Researcher: The surface in question is a strand and its neighbouring helices on the UPF0102 protein DealDRAFT_1984 from Bacillota, covered by a 73-residue minibinder.

The target is MKTLGQKGEELAVDHLRRAGYLILARNWRCERGEIDIVAKAGNILVFVEVKTRRSSRLGTPQEAVDFRKQEKLRHLAYRFINATGITAAEYRFDVAAVNAKNNTVTIIKNAF

The starting binder is PLEEALRALEEYGPDNILSYFVRMVSKARSREEAEEMKRAFLEALRRFGYSERDLREAEEILRQAMEAVLRRQ

Backbone model:
């Protein structure tokens, strides 16, 4: 049985793949945390945070990543690059906003 | 190395090609063996249905990862 987060991540991966991203890693972990998806979009190495919800109600920005999480993800990206040796001309942080109720995915490029 | 790569992709899916490749090439005992593993892994991706465009992008990524692994050995 898949959790809400697992379903959201699968929807995000499928969406990114159809959009032409080459998926490199999923749930990349180190001692300090996890990156949901690492992908390549042309010459850009993209680190994607998946945000999943069941409701379409929007009282506040659900796609926003708070400052502490942003800093954590930047640190994790640095660790990914150092650990794997993978480099690219540009680096980008995207958010995949997933509505699990209607299975829609919105990619917010350069979210931070 | 081809059969190993094909089994990994079939069992675990294509979502973690980097991790599978790094595990495989970490077992290499020489640069020559690592290069053979890279070629085999790329052939496995081709058989798994990756387009020629994706294979070209994947080759550069795998080359970088292989060099990083070899540097650490």
């Amino acid at each position: 049985m898949k959790t809400l987060g697992q379903k959201g991540e699968e929807l995000a991966v499928d969406h990114l793949r159809r959009a032409g991203y080459l998926i490199l890693a999923r749930n990349w972990r180190c001692e300090r945390g996890e990156i949901d998806i690492v992908a390549k979009a042309g010459n850009i190495l993209v680190f994607v945070e998946v945000k999943t919800r069941r409701s379409s109600r929007l009282g506040t920005p659900q796609e926003a990543v708070d400052f502490r999480k942003q800093e954590k993800l930047r640190h994790l990206a640095y660790r990914f690059i150092n650990a794997t040796g993978i480099t690219a001309a540009e680096y980008r942080f995207d958010v995949a906003a997933v509505n699990a109720k209607n299975n829609t995915v919105t990619i917010i490029k350069n979210a931070f | 190395p081809l059969e190993e790569a094909l089994r990994a992709l079939e069992e675990y899916g294509p979502d973690n090609i980097l991790s599978y490749f790094v595990r495989m090439v970490s077992k290499a005992r020489s640069r020559e063996e690592a290069e053979e593993m890279k070629r085999a892994f790329l052939e496995a991706l081709r058989r798994f249905g990756y387009s020629e465009r994706d294979l070209r992008e994947a080759e550069e990524i795998l080359r970088q990862a292989m060099e990083a692994v070899l540097r650490r050995q």

How do they meet?

Modeller: Every structure and binding effect here is a computational prediction, not a measurement. Binder D15, N16, I17 and L18, running from a loop into helix 2, follow the target strand around L24 and R26. D15 forms salt bridges with target R17 and R26, while L18 reaches target F80, T84 and I86. Binder Y50 rests on target L22, and helix 4 contributes I61, Q64 and R72.

Researcher: What does I61L do in the binder's helix 4?

Modeller: It ranks far worse than the starting design. I61 lies against target L24, K40 and I86, whereas the leucine variant has no reliable docking position. The two side chains are the same size, so branching may matter in these surroundings.

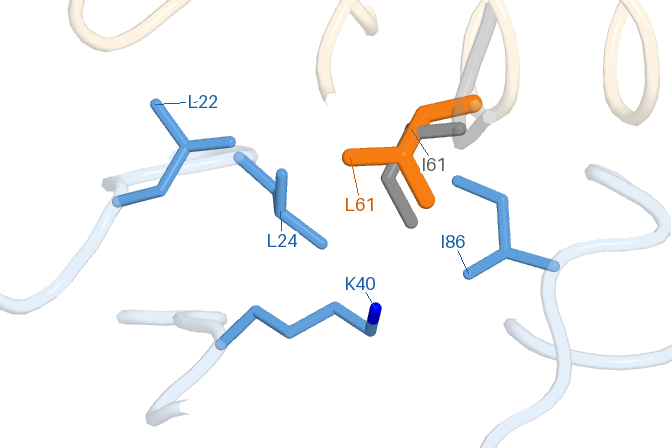
I61L beside target L22, L24, K40 and I86, with the old side chain gray, the new one orange and target residues blue. Each close-up shows one of several predicted models, with close polar atoms joined by dashes; the text follows the consensus of the predictions, so the two can differ.

Researcher: And E57T, a turn earlier in that helix?

Modeller: Predicted affinity rises sharply, making this the current lead. Glutamate only grazes target L22 and G42, but threonine settles against L22 and K40. Binder D54 also gains L22, and I17 gains a backbone hydrogen bond to target L24, although Q64 loses one bond to target T87. A compact, uncharged side chain probably suits the leucine surface better.

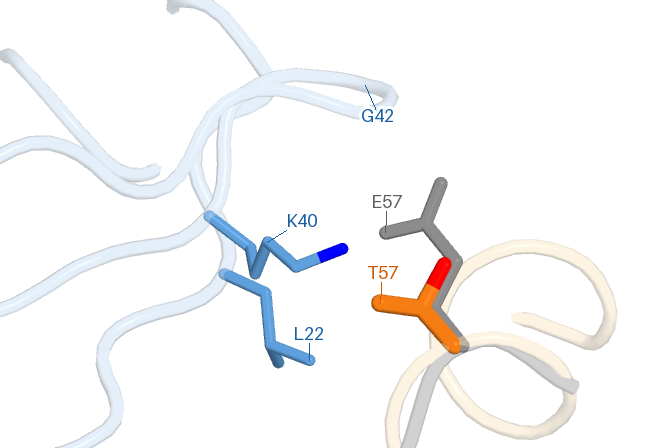
E57T with target L22, K40 and G42.

Researcher: How does A58V compare with that lead?

Modeller: The modelled interface deteriorates badly. Valine makes fuller contact with target L22 than alanine does, but binder N16 no longer rests on target R26, and I17 loses its new backbone bond. The extra bulk may push the binder out of alignment.

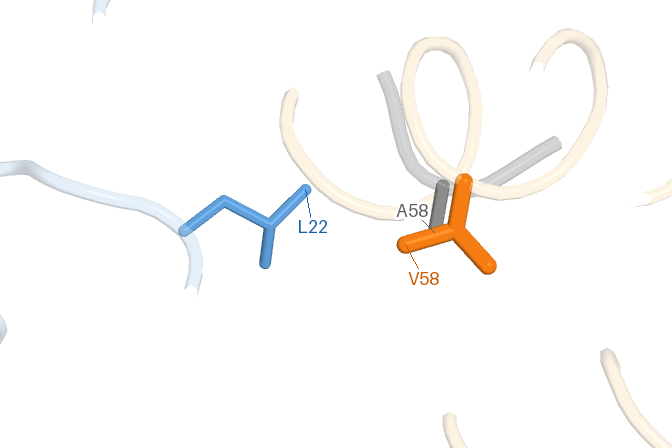
A58V next to target L22.

Researcher: What about Q64L?

Modeller: That variant is expected to be a much weaker binder. Both side chains lie on target I86, but only glutamine can hydrogen-bond to the backbone of target T87. That polar link seems worth more than added hydrophobicity.

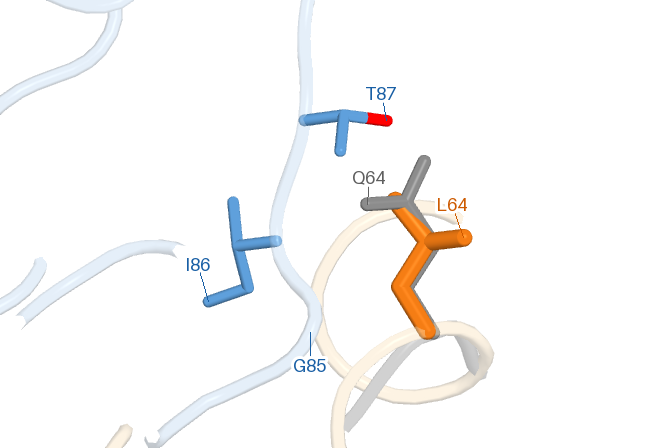
Q64L with target G85, I86 and T87.

Researcher: Suppose D15V/L18Y/Y50F/Q64R go in together.

Modeller: Predicted affinity falls steeply, and the binder's placement becomes uncertain. Valine cannot make D15's salt bridges, tyrosine puts a large polar ring at L18's hydrophobic site, and the residues facing target L22 and T87 change too. No single substitution can be blamed.

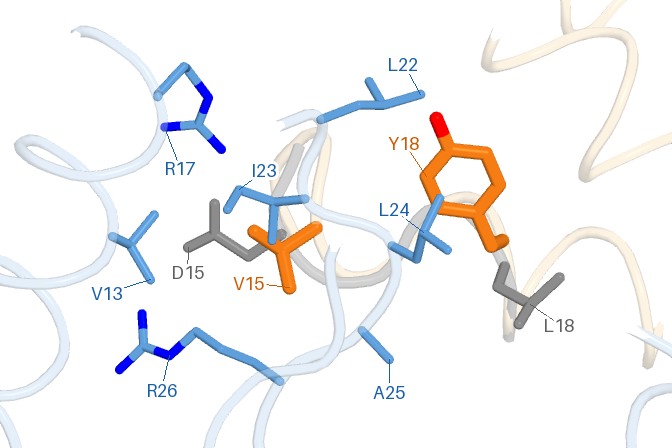
D15V and L18Y laid onto the earlier design's pose, near target R17, L24 and R26.

Researcher: What happens with A65Y in helix 4?

Modeller: It ranks worse. Alanine brushes target T84 and I86, while tyrosine rests on T84. A few contacts appear elsewhere, but binder D15 and N16 lose packing against target R26, and D15 loses its backbone bond there. The ring may shift the binder at the loop's expense.

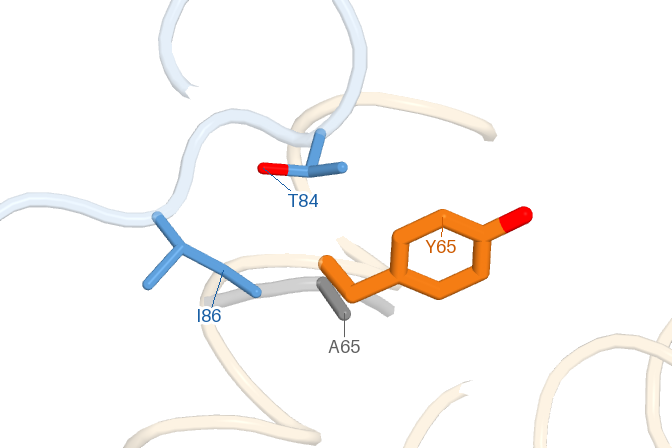
A65Y with target T84 and I86.

Researcher: And D54Q, further back along that helix?

Modeller: Here the modelled interface deteriorates greatly. Aspartate sits against target L22, which the longer glutamine hardly reaches, and binder D15 loses its backbone bond to target R26. The shorter side chain may fit better, though the contacts leave the role of its charge unclear.

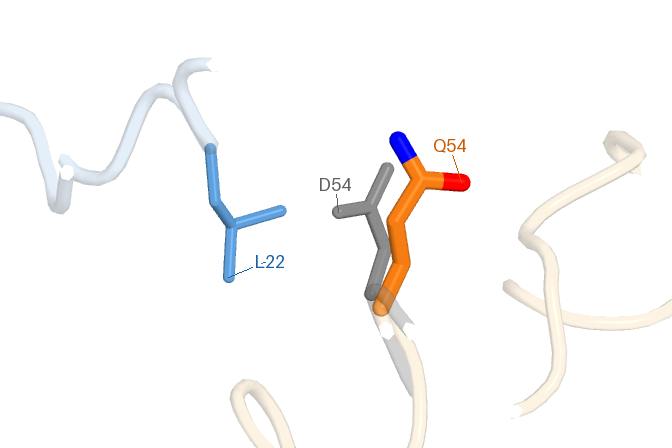
D54Q beside target L22.

Researcher: Back at position 61, what does I61V give?

Modeller: It is expected to be a stronger binder and joins E57T in the current lead. Valine keeps target L24, K40 and I86, and binder Q64 regains its extra hydrogen bond to target T87. Losing a carbon may let helix 4 settle more comfortably.

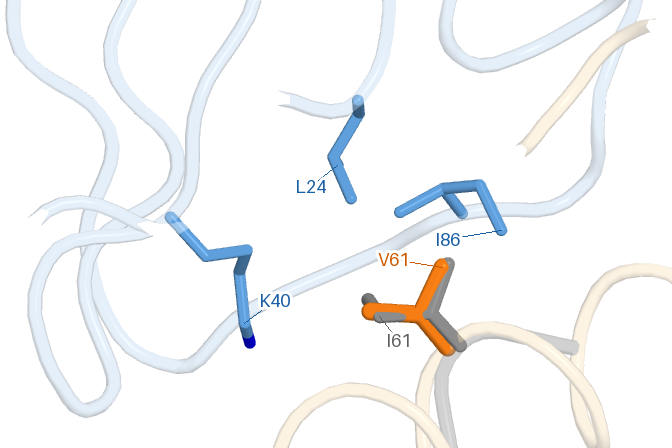
I61V with target L24, K40 and I86.

Researcher: How does P1M/I17L/R23Q/Y50F fare?

Modeller: Predicted affinity falls. Binder positions 1 and 23 have no lasting target contact before or after, and F50 meets target L22 as tyrosine does. The clearest loss is at 17, where leucine only skims the strand, giving up isoleucine's packing and backbone bond with target L24. That is a plausible cause, though not an isolated one.

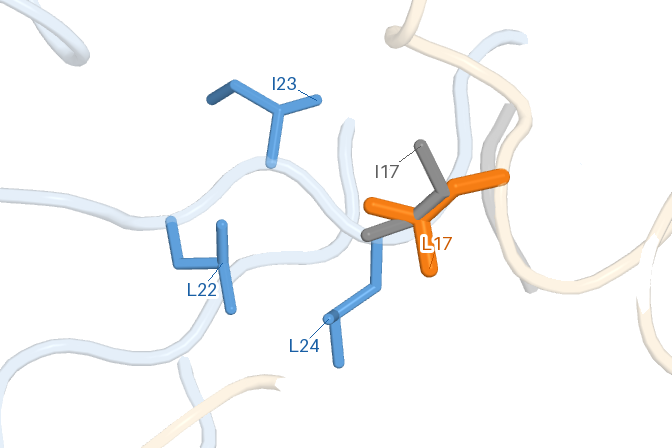
I17L along target L22, I23 and L24.

Researcher: What about I17F alone?

Modeller: It ranks about level with the current lead, which stays as it is. Phenylalanine keeps the interactions with target L24 and extends to L22. Binder D15 gains packing on target I23 but loses its backbone bond to R26, so the changes may cancel.

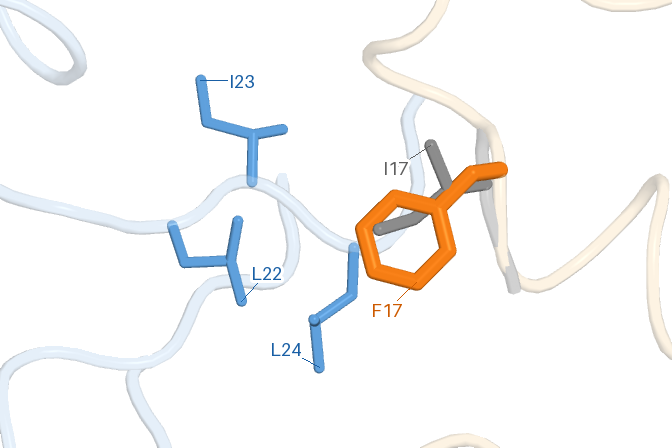
I17F along target L22, I23 and L24.

Researcher: And P14D, in the binder's loop?

Modeller: Predicted affinity is essentially unchanged, so it is not kept. Proline lies at the fringe of target R17 and I23, whereas aspartate forms a salt bridge and a hydrogen bond with R17. Binder D15 already pairs with that arginine, so another acid may add little.

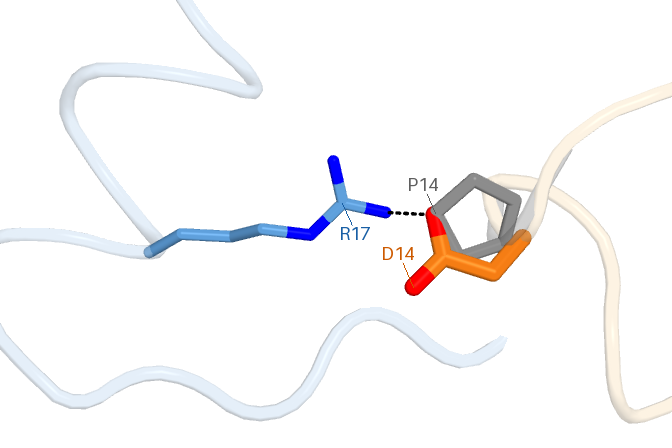
P14D beside target R17.

Researcher: What does V61L do to the current lead?

Modeller: The variant ranks far worse. Leucine touches target L24, K40 and I86 just as valine does, and binder D15 even gains a backbone bond to target A25. These contacts do not explain the drop.

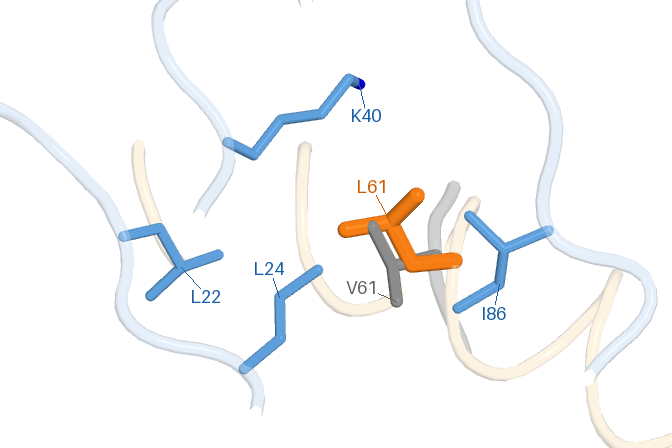
V61L with target L22, L24, K40 and I86.

Researcher: How about N16W in the loop?

Modeller: A much weaker binder is expected. Tryptophan retains asparagine's packing and hydrogen bond with target R26 but not its contact with A25. Next door, binder I17 loses both its backbone bond and its packing with target L24. The large ring probably disturbs how this segment lies along the strand.

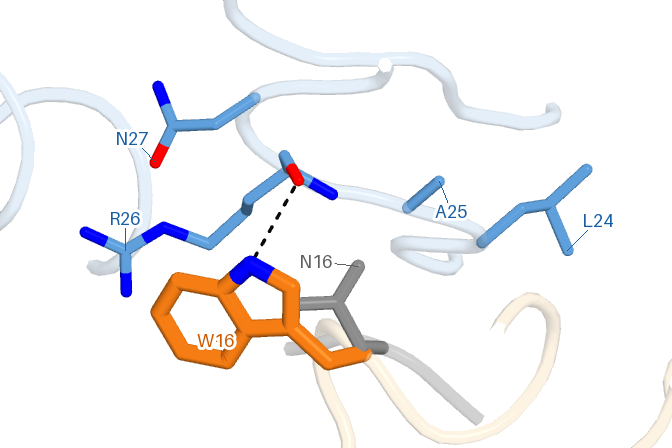
N16W with target L24, A25, R26 and N27.

Researcher: Consider D15S/L18F/T57E/R63K.

Modeller: The modelled interface deteriorates severely. S15 hydrogen-bonds to target R17 but cannot form either salt bridge. F18 lies on target L22 and L24, abandoning F80, T84, I86 and its backbone bond. T57E undoes a helpful substitution, while position 63 stays clear of the target. Several losses probably add up.

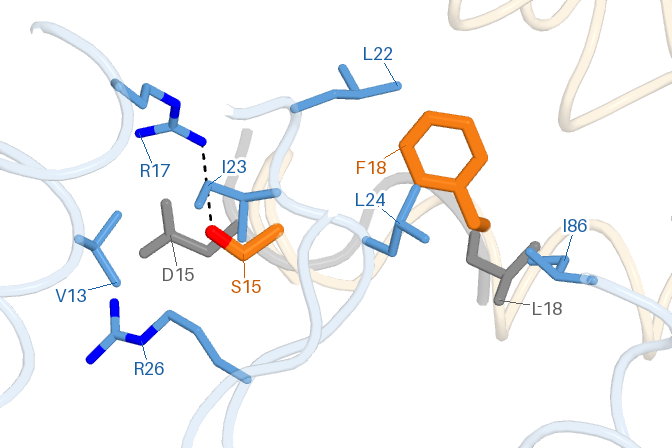
D15S and L18F with target R17, L22, L24, R26 and I86.

Researcher: And P1M/I17F/S19P/V61L?

Modeller: Predicted affinity rises, and all four enter the current lead. Binder S19 has no steady contact, but proline there lies against target A25 and W28. F17 spans target L22 and L24, though without its backbone bond, L61 keeps L24 and I86 but leaves K40, and M1 stays out of the interface. Binder V22 also gains target T84. Since I17F alone is neutral and V61L alone is very costly, proline may reseat the binder so that leucine fits, but no variant tests it separately.

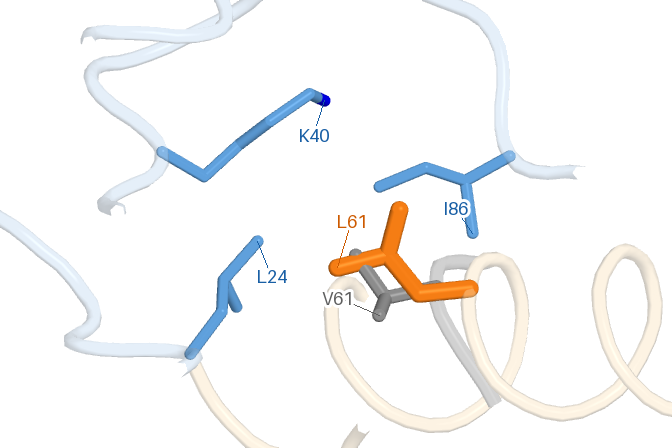
V61L with target L24, K40 and I86.

Researcher: From there, what does L18Q/A58M/L61S/Q64I do?

Modeller: It ranks much worse, with no dependable binding arrangement. Polar side chains replace both binder leucines covering target L24 and I86, isoleucine cannot make Q64's hydrogen bond, and methionine adds bulk near target L22. Any of these could contribute.

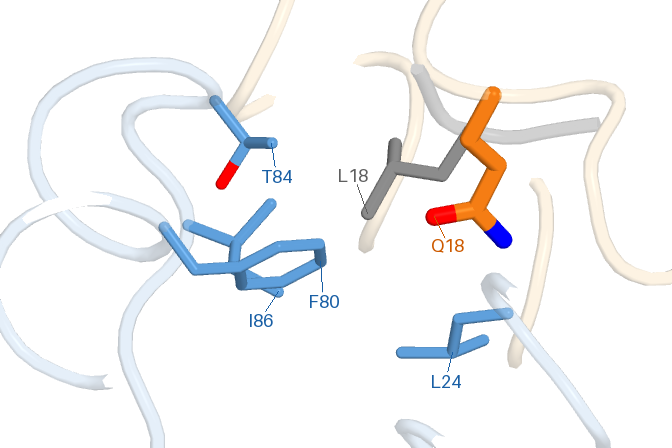
L18Q laid onto the earlier design's pose, with target L24, F80, T84 and I86.

Researcher: What about N16V/F17M/L18E/R72N?

Modeller: Predicted affinity falls a long way, and no clear pose emerges. Glutamate would bring charge into L18's hydrophobic site, valine lacks N16's hydrogen-bonding amide, and methionine replaces the ring over target L22 and L24. Asparagine may also be too short for R72's bonds to the backbone of target N82 and A83. Their effects cannot be separated.

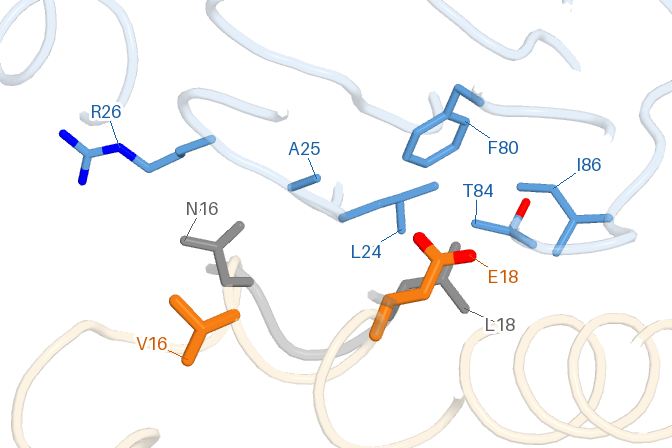
L18E and N16V laid onto the earlier design's pose, with target L24, R26, F80 and I86.

Researcher: And R53Y, in helix 4?

Modeller: The modelled interface is about as good as before, and the current lead stands. Neither arginine nor tyrosine holds a contact with the target, which probably explains the indifference.

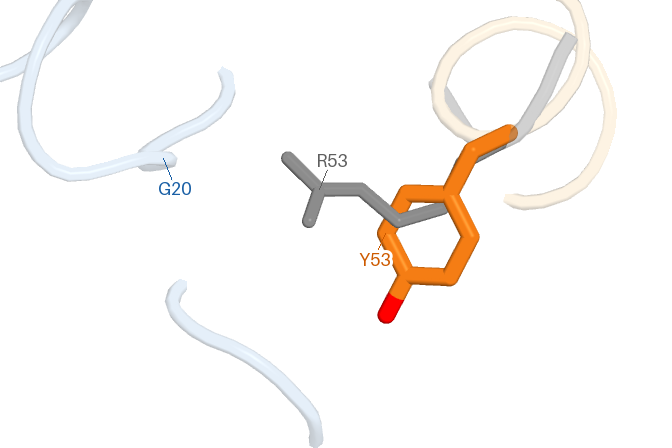
R53Y with target G20.

Researcher: Which design comes out best overall?

Modeller: The one carrying P1M/I17F/S19P/E57T/I61L relative to the start. It ranks far better than the starting design, and its interface is predicted with confidence.

Its sequence is MLEEALRALEEYGPDNFLPYFVRMVSKARSREEAEEMKRAFLEALRRFGYSERDLRTAEELLRQAMEAVLRRQ

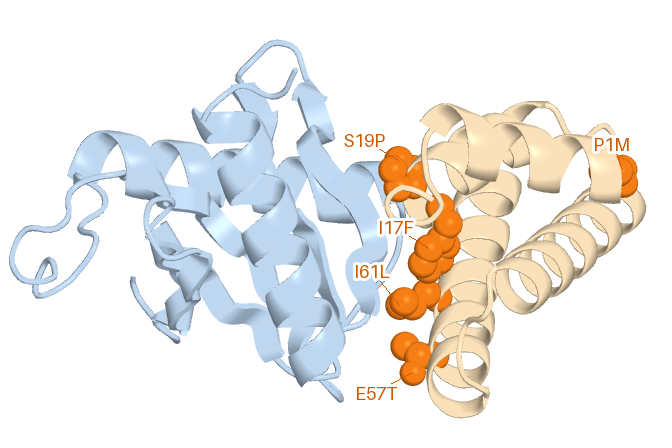
The whole final complex, with the target pale blue, the binder pale orange and side chains that differ from the start as orange spheres.

Researcher: So what does this target want from a binder?

Modeller: The predictions favor hydrophobic cover over target L22, L24 and I86, bordered by polar links. Binder L18 pairs its backbone with target L24 and reaches F80, T84 and I86, while isoleucine or phenylalanine serves at 17. D15 supplies an acid for target R17 and R26, although D15 and L18 are only ever replaced alongside other residues. Amides at binder 16 and 64 bond to the target backbone at R26 and T87, and R72 does so at N82 and A83.

Near target L22, the predictions prefer short side chains: binder D54, T57 and A58. Position 61 suits an aliphatic residue chosen for its surroundings, with valine favored as a single change and leucine succeeding only in the combination that includes F17 and P19. They argue against extra bulk at 16, 58 or 65, glutamate at 57 and leucine at 64, and they suggest caution with a new contact that costs the binder its fit along the target strand.